Q: How can a small helical binder grip a surface that mixes flexible loops, exposed backbone, scattered charges and greasy patches? The target is a methyltransferase family protein from Actinomycetota.

Target: MATVMASGNADMELAAVELVDPRPDSNVAMIGCGPGVGVVAGARRAPNGMVIGLDPSAVMVERTRTRCRRERVEHLTRVERAAAESLPLPDRSQDAVVSVNNIQLWSDRSIGLDECVRVLAPGGVLVVLLHTWAMPDDVPYAEWVAELRTDLSARDVQVEPPQTQRFRSGPAMVLIGRSAR

Starting binder: MNLEDKKRSELTDEQIQKLFLEYQIIALKEYVTKPEQKEKNKKKMMKFAEEHGFDEALELLKEI

In silico complex, binder last:
Amino acid sequence: MATVMASGNADMELAAVELVDPRPDSNVAMIGCGPGVGVVAGARRAPNGMVIGLDPSAVMVERTRTRCRRERVEHLTRVERAAAESLPLPDRSQDAVVSVNNIQLWSDRSIGLDECVRVLAPGGVLVVLLHTWAMPDDVPYAEWVAELRTDLSARDVQVEPPQTQRFRSGPAMVLIGRSAR
Amino acid sequence: MNLEDKKRSELTDEQIQKLFLEYQIIALKEYVTKPEQKEKNKKKMMKFAEEHGFDEALELLKEI
Repeated sequence: MATVMASGNADMELAAVELVDPRPDSNVAMIGCGPGVGVVAGARRAPNGMVIGLDPSAVMVERTRTRCRRERVEHLTRVERAAAESLPLPDRSQDAVVSVNNIQLWSDRSIGLDECVRVLAPGGVLVVLLHTWAMPDDVPYAEWVAELRTDLSARDVQVEPPQTQRFRSGPAMVLIGRSAR
Repeated sequence: MNLEDKKRSELTDEQIQKLFLEYQIIALKEYVTKPEQKEKNKKKMMKFAEEHGFDEALELLKEI
């Protein structure tokens, strides 16, 4: 069941890692990391760095840890229970922060964005992917995206024009931002 | 191609959407504690499940 469930999010997690394009020594934080496809893929790309998977679900943390052991990348990874609003990471420590199909589940988006920007290293990249059907029904897609861009710009993140891309799991917003700090 | 990739190649896009929704349901259950936020996300997931005929996912959502 865990192996089959990972198939549902795998294409988007792999795409997020490609968008990050880690250096071999990159530090990468995966927010809402379960079930760990992105953590493993990132770890393989950054053998001299560290990928940290963060998820408030104990189930997802354990599934991600199990995947890292099976794929023989646990020495390149940390997997910890944490919410986006309180990341167990130092300021300016991460070359990339990634959220795939997760931002809509954060308890407080403002606090979560503060944490993501806090941990980004100078010039670090933020990658956010979210299926269009998972966005709020009471706000038009274009307006929701514009608000997220505004929130990120207010935190000195330079956001590329977001695009909609189609995955096997459906259409999704793809947002890439870079810390100007 | 690893074993997971082989199994994904045997799945239809609809089956992948169903698996994605089931993953999101676990996240909703484990993740979201605020009642209004939980209900808002639950309603979106139920609408998606109903539109696609994902009966197992719909039953899981009803238990939340």

A: It must cover the nonpolar patches while giving partners to the polar groups it buries. All structures and binding changes here are computed predictions, not measurements.

Q: The starting binder is the baseline. What does the first trial, K44L+F48L, do?

A: It is expected to reduce affinity sharply. In the binder's second helix, Lys44 hydrogen-bonds to the backbone of target Ala134, which leucine's side chain cannot do. Leu48 still meets target Trp133, so the lysine is the likelier loss.

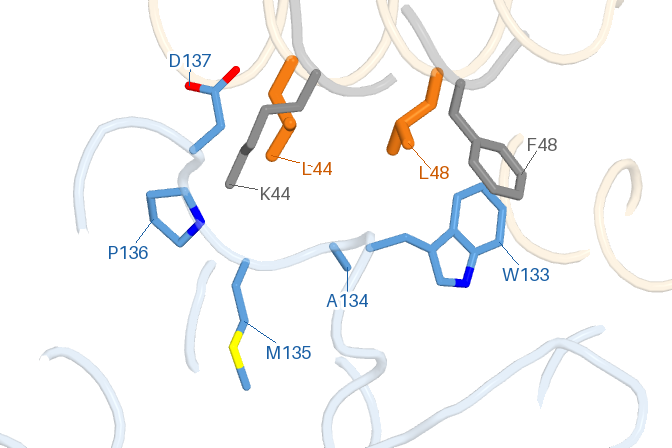
K44L+F48L beside target Trp133 to Asp137, with old side chains gray, new ones orange and target residues blue. These views use one predicted model apiece and draw its polar contacts as dashes; the text counts only contacts that most of the models share.

Q: What about R8A+F20W+L21I+Y31W?

A: A large drop in affinity is predicted. Alanine in the binder's opening loop gives up a salt bridge to target Asp11, and Trp31, between the helices, loses the hydrogen bond to target Asn102. On the first helix, Trp20 adds hydrogen bonds and Ile21 stays against target Trp133. No single culprit emerges.

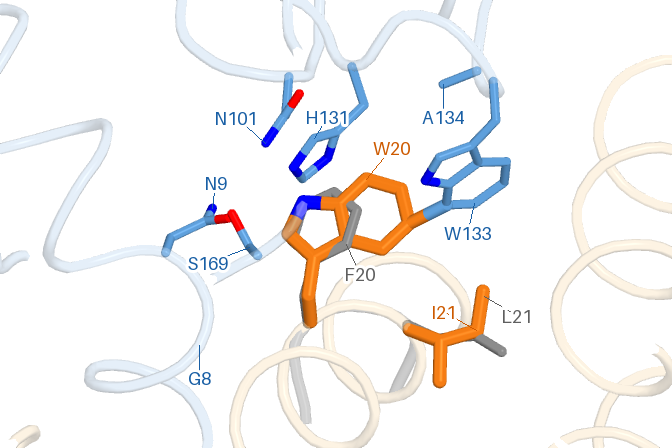
F20W+L21I near target Asn9, His131 and Trp133.

Q: And R8Y+L19Y+Q37F+K40V?

A: Expected affinity falls steeply. Binder Tyr8 and Tyr19 keep their neighbours, but the second helix loses polar links: Gln37's to the backbone of target Leu105 and Trp106, and Lys40's to target Asp138. Nonpolar side chains cannot replace these.

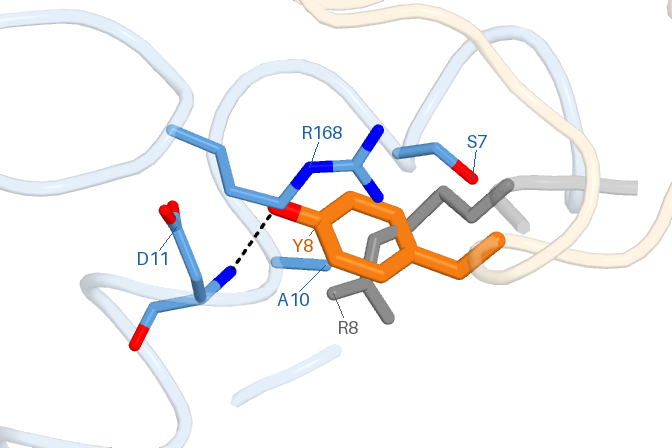
R8Y near target Ser7, Ala10, Asp11 and Arg168.

Q: How does E4Q+I16T fare?

A: It should greatly reduce affinity. Neutralizing binder Glu4 trades salt bridges with target Arg67 and Arg70 for a hydrogen bond to Arg63. On the first helix, the smaller Thr16 no longer reaches target Arg168.

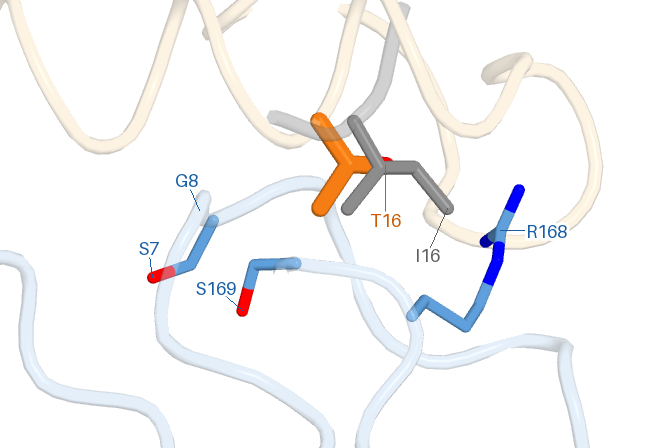
I16T near target Gly8, Arg168 and Ser169.

Q: What of R8Y+K47F?

A: The pair is expected to reduce affinity. Binder Tyr8 offers target Asp11 a hydrogen bond in place of a salt bridge. Binder position 47 has no lasting contact either way, which points tentatively to the tyrosine.

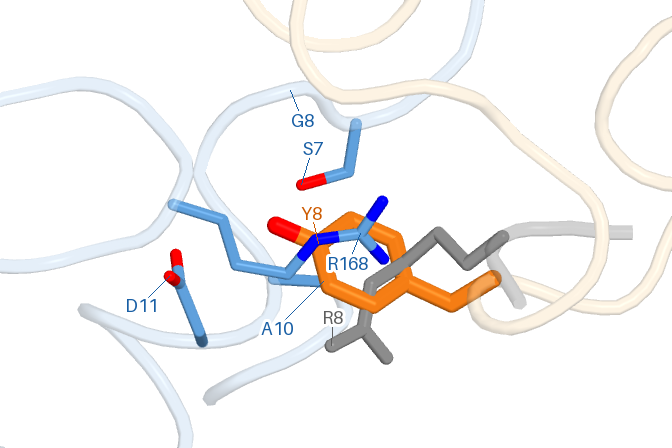
R8Y near target Ala10, Asp11 and Arg168.

Q: And D13V+Y23W, on the first helix?

A: Predicted affinity goes down. Valine abandons binder Asp13's salt bridge to target Arg168. Binder Trp23 still covers target Pro35 and Met60 but loses tyrosine's hydrogen bond to the Gly34 backbone.

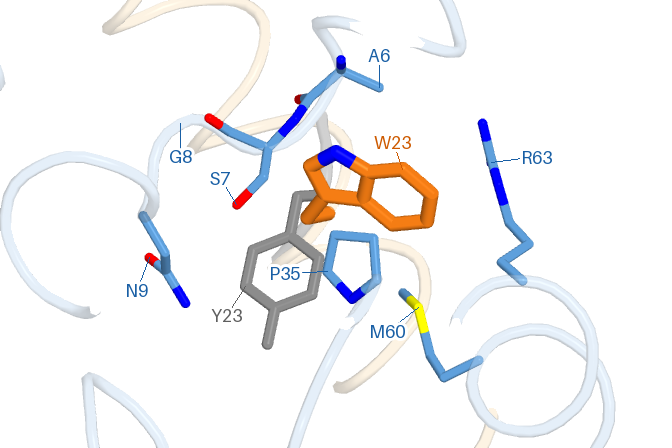
Y23W near target Ser7, Pro35, Met60 and Arg63.

Q: What happens with F20D+M45Y?

A: This is expected to enhance affinity, and both substitutions enter the baseline. Binder Asp20 gives up phenylalanine's packing on target Trp133 but hydrogen-bonds to His131, plausibly suiting a fairly polar spot. Binder Tyr45 keeps methionine's contact with Trp133 and adds a hydrogen bond to target Gln104. The credit cannot be divided.

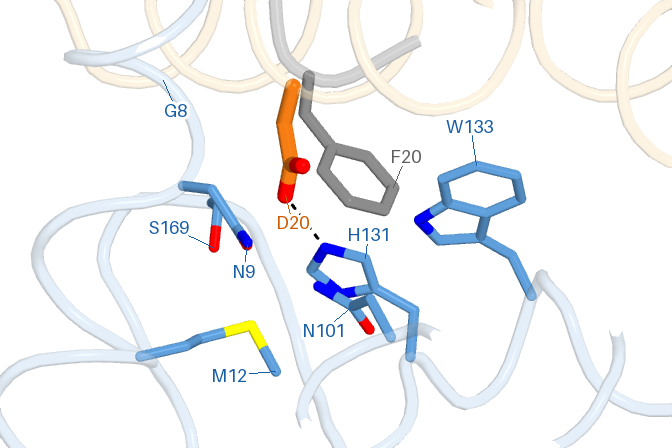
F20D near target Gly8, Asn9, His131 and Ser169.

Q: From there, what does E4D+F48M do?

A: Lower affinity is expected. The shorter binder Asp4 holds target Arg67 but loses Arg70. Binder Met48 still touches target Trp133, though perhaps less snugly than a flat ring.

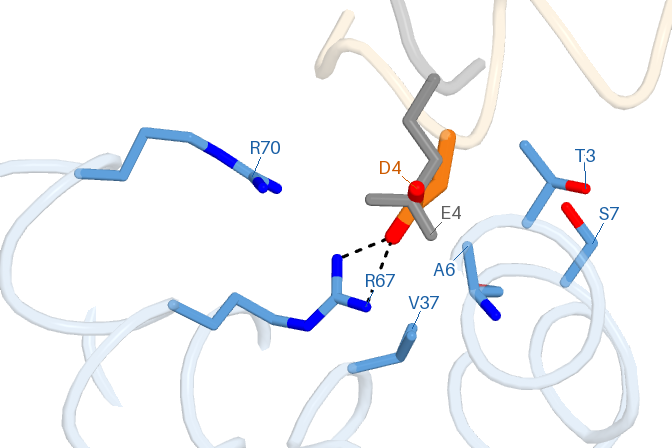
E4D near target Arg67 and Arg70.

Q: And Q17R+E22Q+E30K+Y31Q?

A: The prediction is much weaker binding. Binder Lys30 loses glutamate's hydrogen bond to target Ser57, while Gln31 gives up tyrosine's bonds to target Asp55 and Asn102 and its packing on Pro56. Contacts at binder positions 17 and 22 are unchanged.

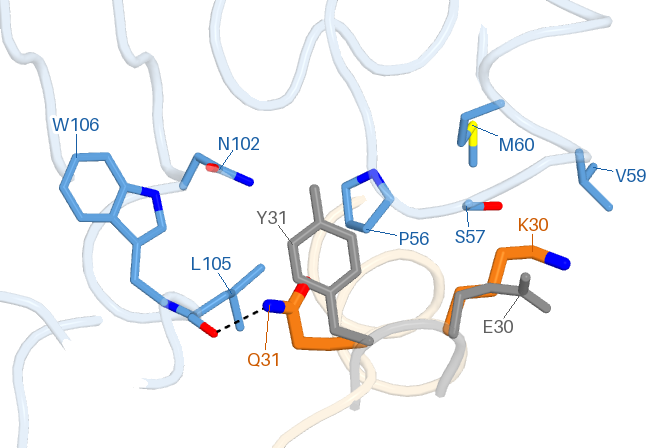
Y31Q+E30K near target Pro56, Ser57, Asn102 and Leu105.

Q: What about L11N+D13R+E22K+K40R?

A: These are expected to reduce affinity substantially. Binder Arg13 replaces the salt bridge to target Arg168 with likely repulsion from Arg166, and binder Asn11 loses a backbone-mediated bond to Arg168. Binder Arg40, though still positive, lets go of target Asp138. Position 22 of the binder remains out of contact.

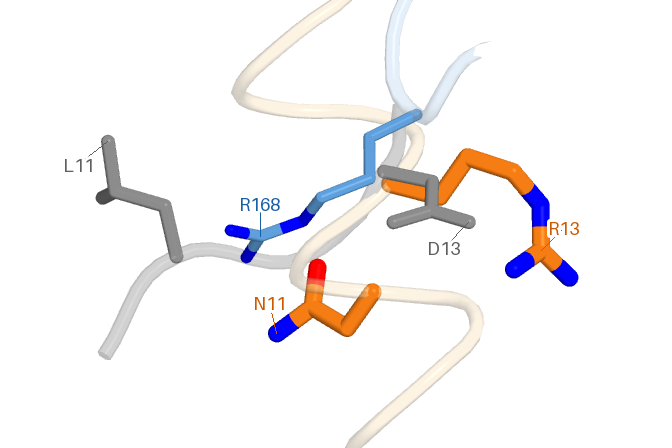
D13R+L11N near target Arg168.

Q: How does D5E+R8L+Y23K+N41L turn out?

A: Affinity is expected to rise, so all four join the baseline. Binder Lys23 forms a salt bridge with target Glu13 and hydrogen bonds to the Gly32 and Gly34 backbone, whose carbonyls would suit its amine. Binder Leu8 loses the Asp11 salt bridge but nestles against target Val4, Ala6 and Ala10. Binder Leu41 swaps a hydrogen bond for packing on target Gln104, and Glu5 only grazes the target. None is tested alone.

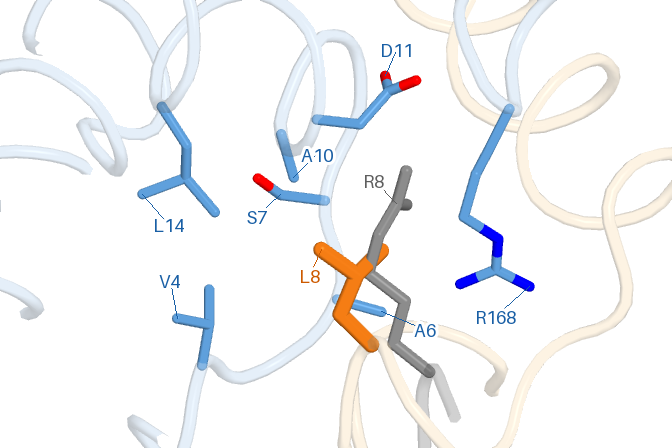
R8L near target Val4, Ala6, Ala10 and Asp11.

Q: What follows from S9K+L11I+Q17E+Y45L?

A: Modelled affinity drops heavily. Binder Leu45 keeps target Trp133 but has no hydroxyl for Gln104. Binder Ile11 loses target Ala6, Glu17 leaves target Ser169, and Lys9 finds no partner. The losses may add up.

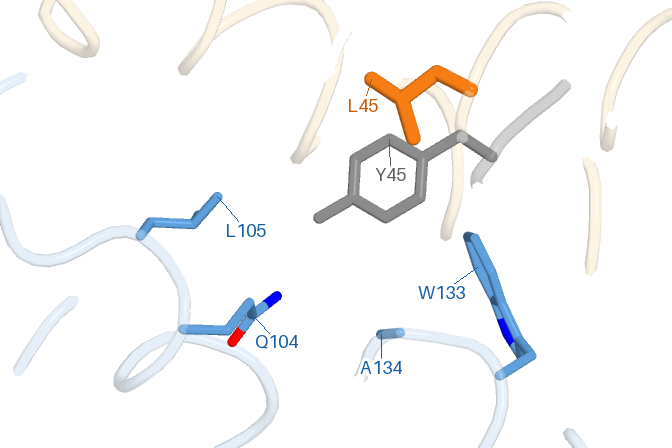
Y45L near target Gln104, Trp133 and Ala134.

Q: And E5A+Q24L+E30K+Y31E?

A: They are expected to reduce affinity. Binder Leu24 cannot make glutamine's hydrogen bonds to target Asn101 and Gln104. Binder Lys30 again loses target Ser57, and Glu31 puts negative charge beside target Asp55. Binder Ala5 remains peripheral.

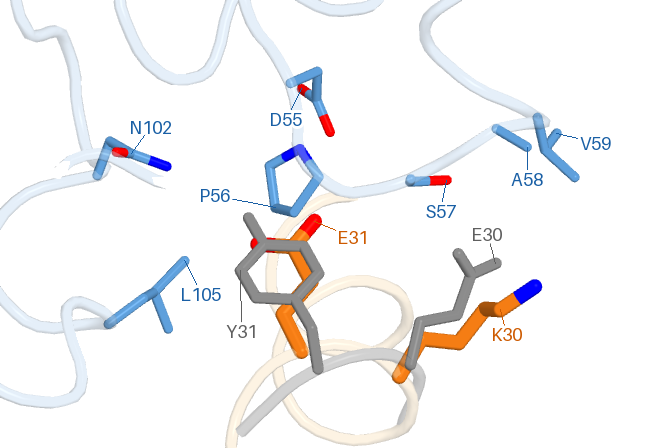
Y31E+E30K near target Asp55, Pro56, Ser57 and Asn102.

Q: What does I16K+E22Q do?

A: A large loss of affinity is predicted. Binder Lys16 still lies against target Arg168 and Ser169, but now brings like charges together. Binder Gln22 only brushes target Val4, so the lysine seems the likelier cause.

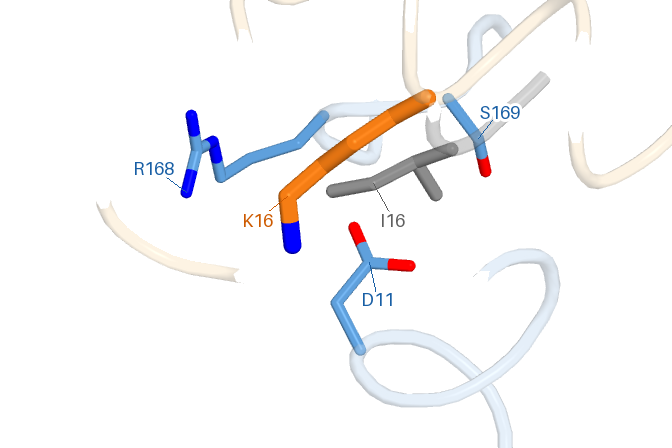
I16K near target Asp11, Arg168 and Ser169.

Q: And E4F+E5D+L11K+V32N?

A: Affinity is expected to stay about level, and the baseline stands. Binder Phe4 trades a salt bridge with target Arg63 for packing on it and Pro35, while Asp5 pairs with target Arg70. Binder Lys11 and Asn32 lose packing on target Ala6 and Leu105, respectively. Gains and losses may cancel.

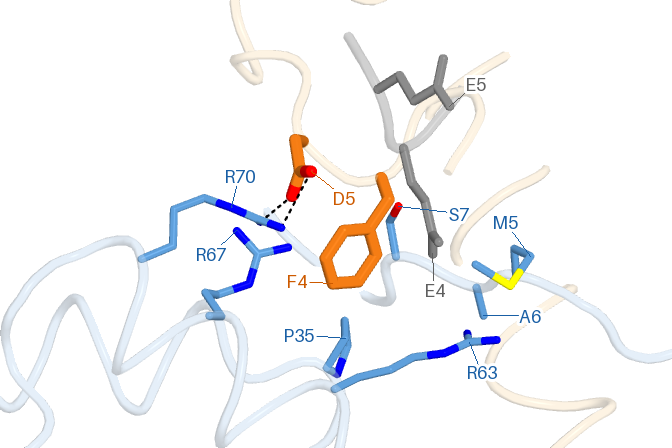
E4F+E5D near target Pro35, Arg63, Arg67 and Arg70.

Q: How about Q24E+I26M?

A: Weaker binding is expected. Binder Glu24 keeps its bond to target Gln104 but loses the one to the Asn101 backbone, probably because a carboxylate cannot donate to a carbonyl. Binder Met26 touches target Met5 instead of Met60.

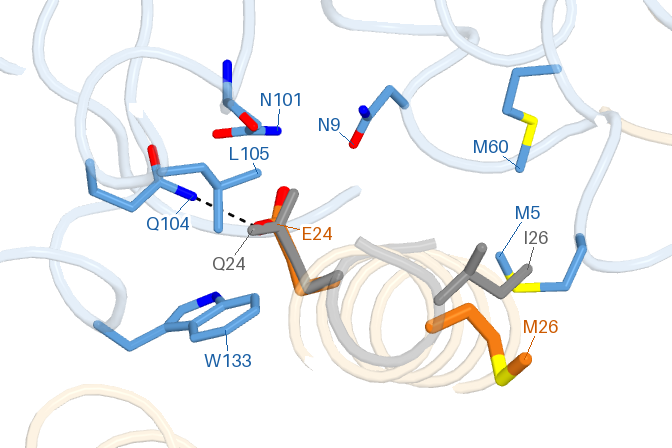
Q24E+I26M near target Met5, Met60, Asn101 and Gln104.

Q: And L8D+I16Q?

A: This is expected to reduce affinity greatly. Binder Asp8 loses leucine's packing on target Val4, Ala6 and Ala10, Gln16 loses target Arg168, and the binder shifts position. Polar groups seem poorly suited to replacing this pair's nonpolar contacts.

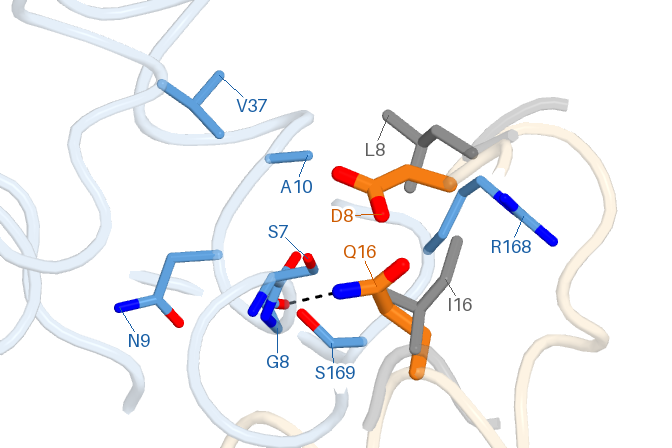
L8D+I16Q near target Ala10, Val37, Arg168 and Ser169.

Q: Which design is best overall?

A: The one carrying D5E+R8L+F20D+Y23K+N41L+M45Y. It has a confidently modelled interface and is expected to bind far better than the start.

Final binder: MNLEEKKLSELTDEQIQKLDLEKQIIALKEYVTKPEQKEKLKKKYMKFAEEHGFDEALELLKEI

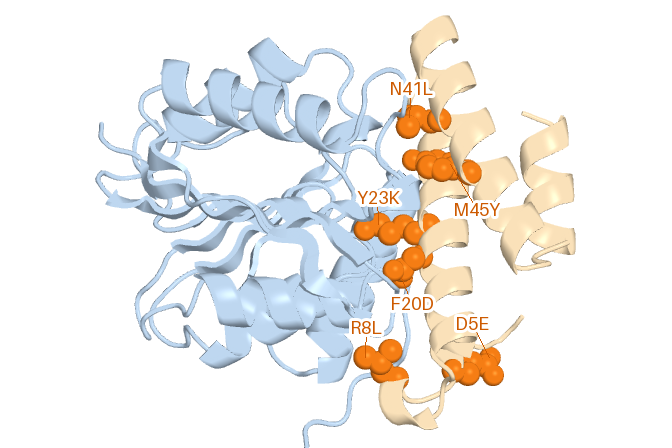
The final complex, with the target pale blue, the binder pale orange and side chains that differ from the start as orange spheres.

Q: What does this target want from a binder?

A: Since substitutions come in groups, each preference is an inference. The predictions favor nonpolar side chains at binder positions 8 and 16, with leucine against the target's opening loop and isoleucine against its Arg168. Along the first helix they favor matched polar groups: Asp13 for target Arg168, Asp20 for His131, Lys23 for Glu13 and the nearby glycine backbone, and Gln24 for Asn101 and Gln104. Binder Tyr31 and Tyr45 combine ring packing with hydrogen bonds to target Asn102 and Gln104, while binder Gln37 and Lys44 satisfy exposed target backbone.

They disfavor positive charge at binder positions 13 and 16, negative charge at 8 and 31, and nonpolar replacements that leave the target's backbone without hydrogen-bond partners.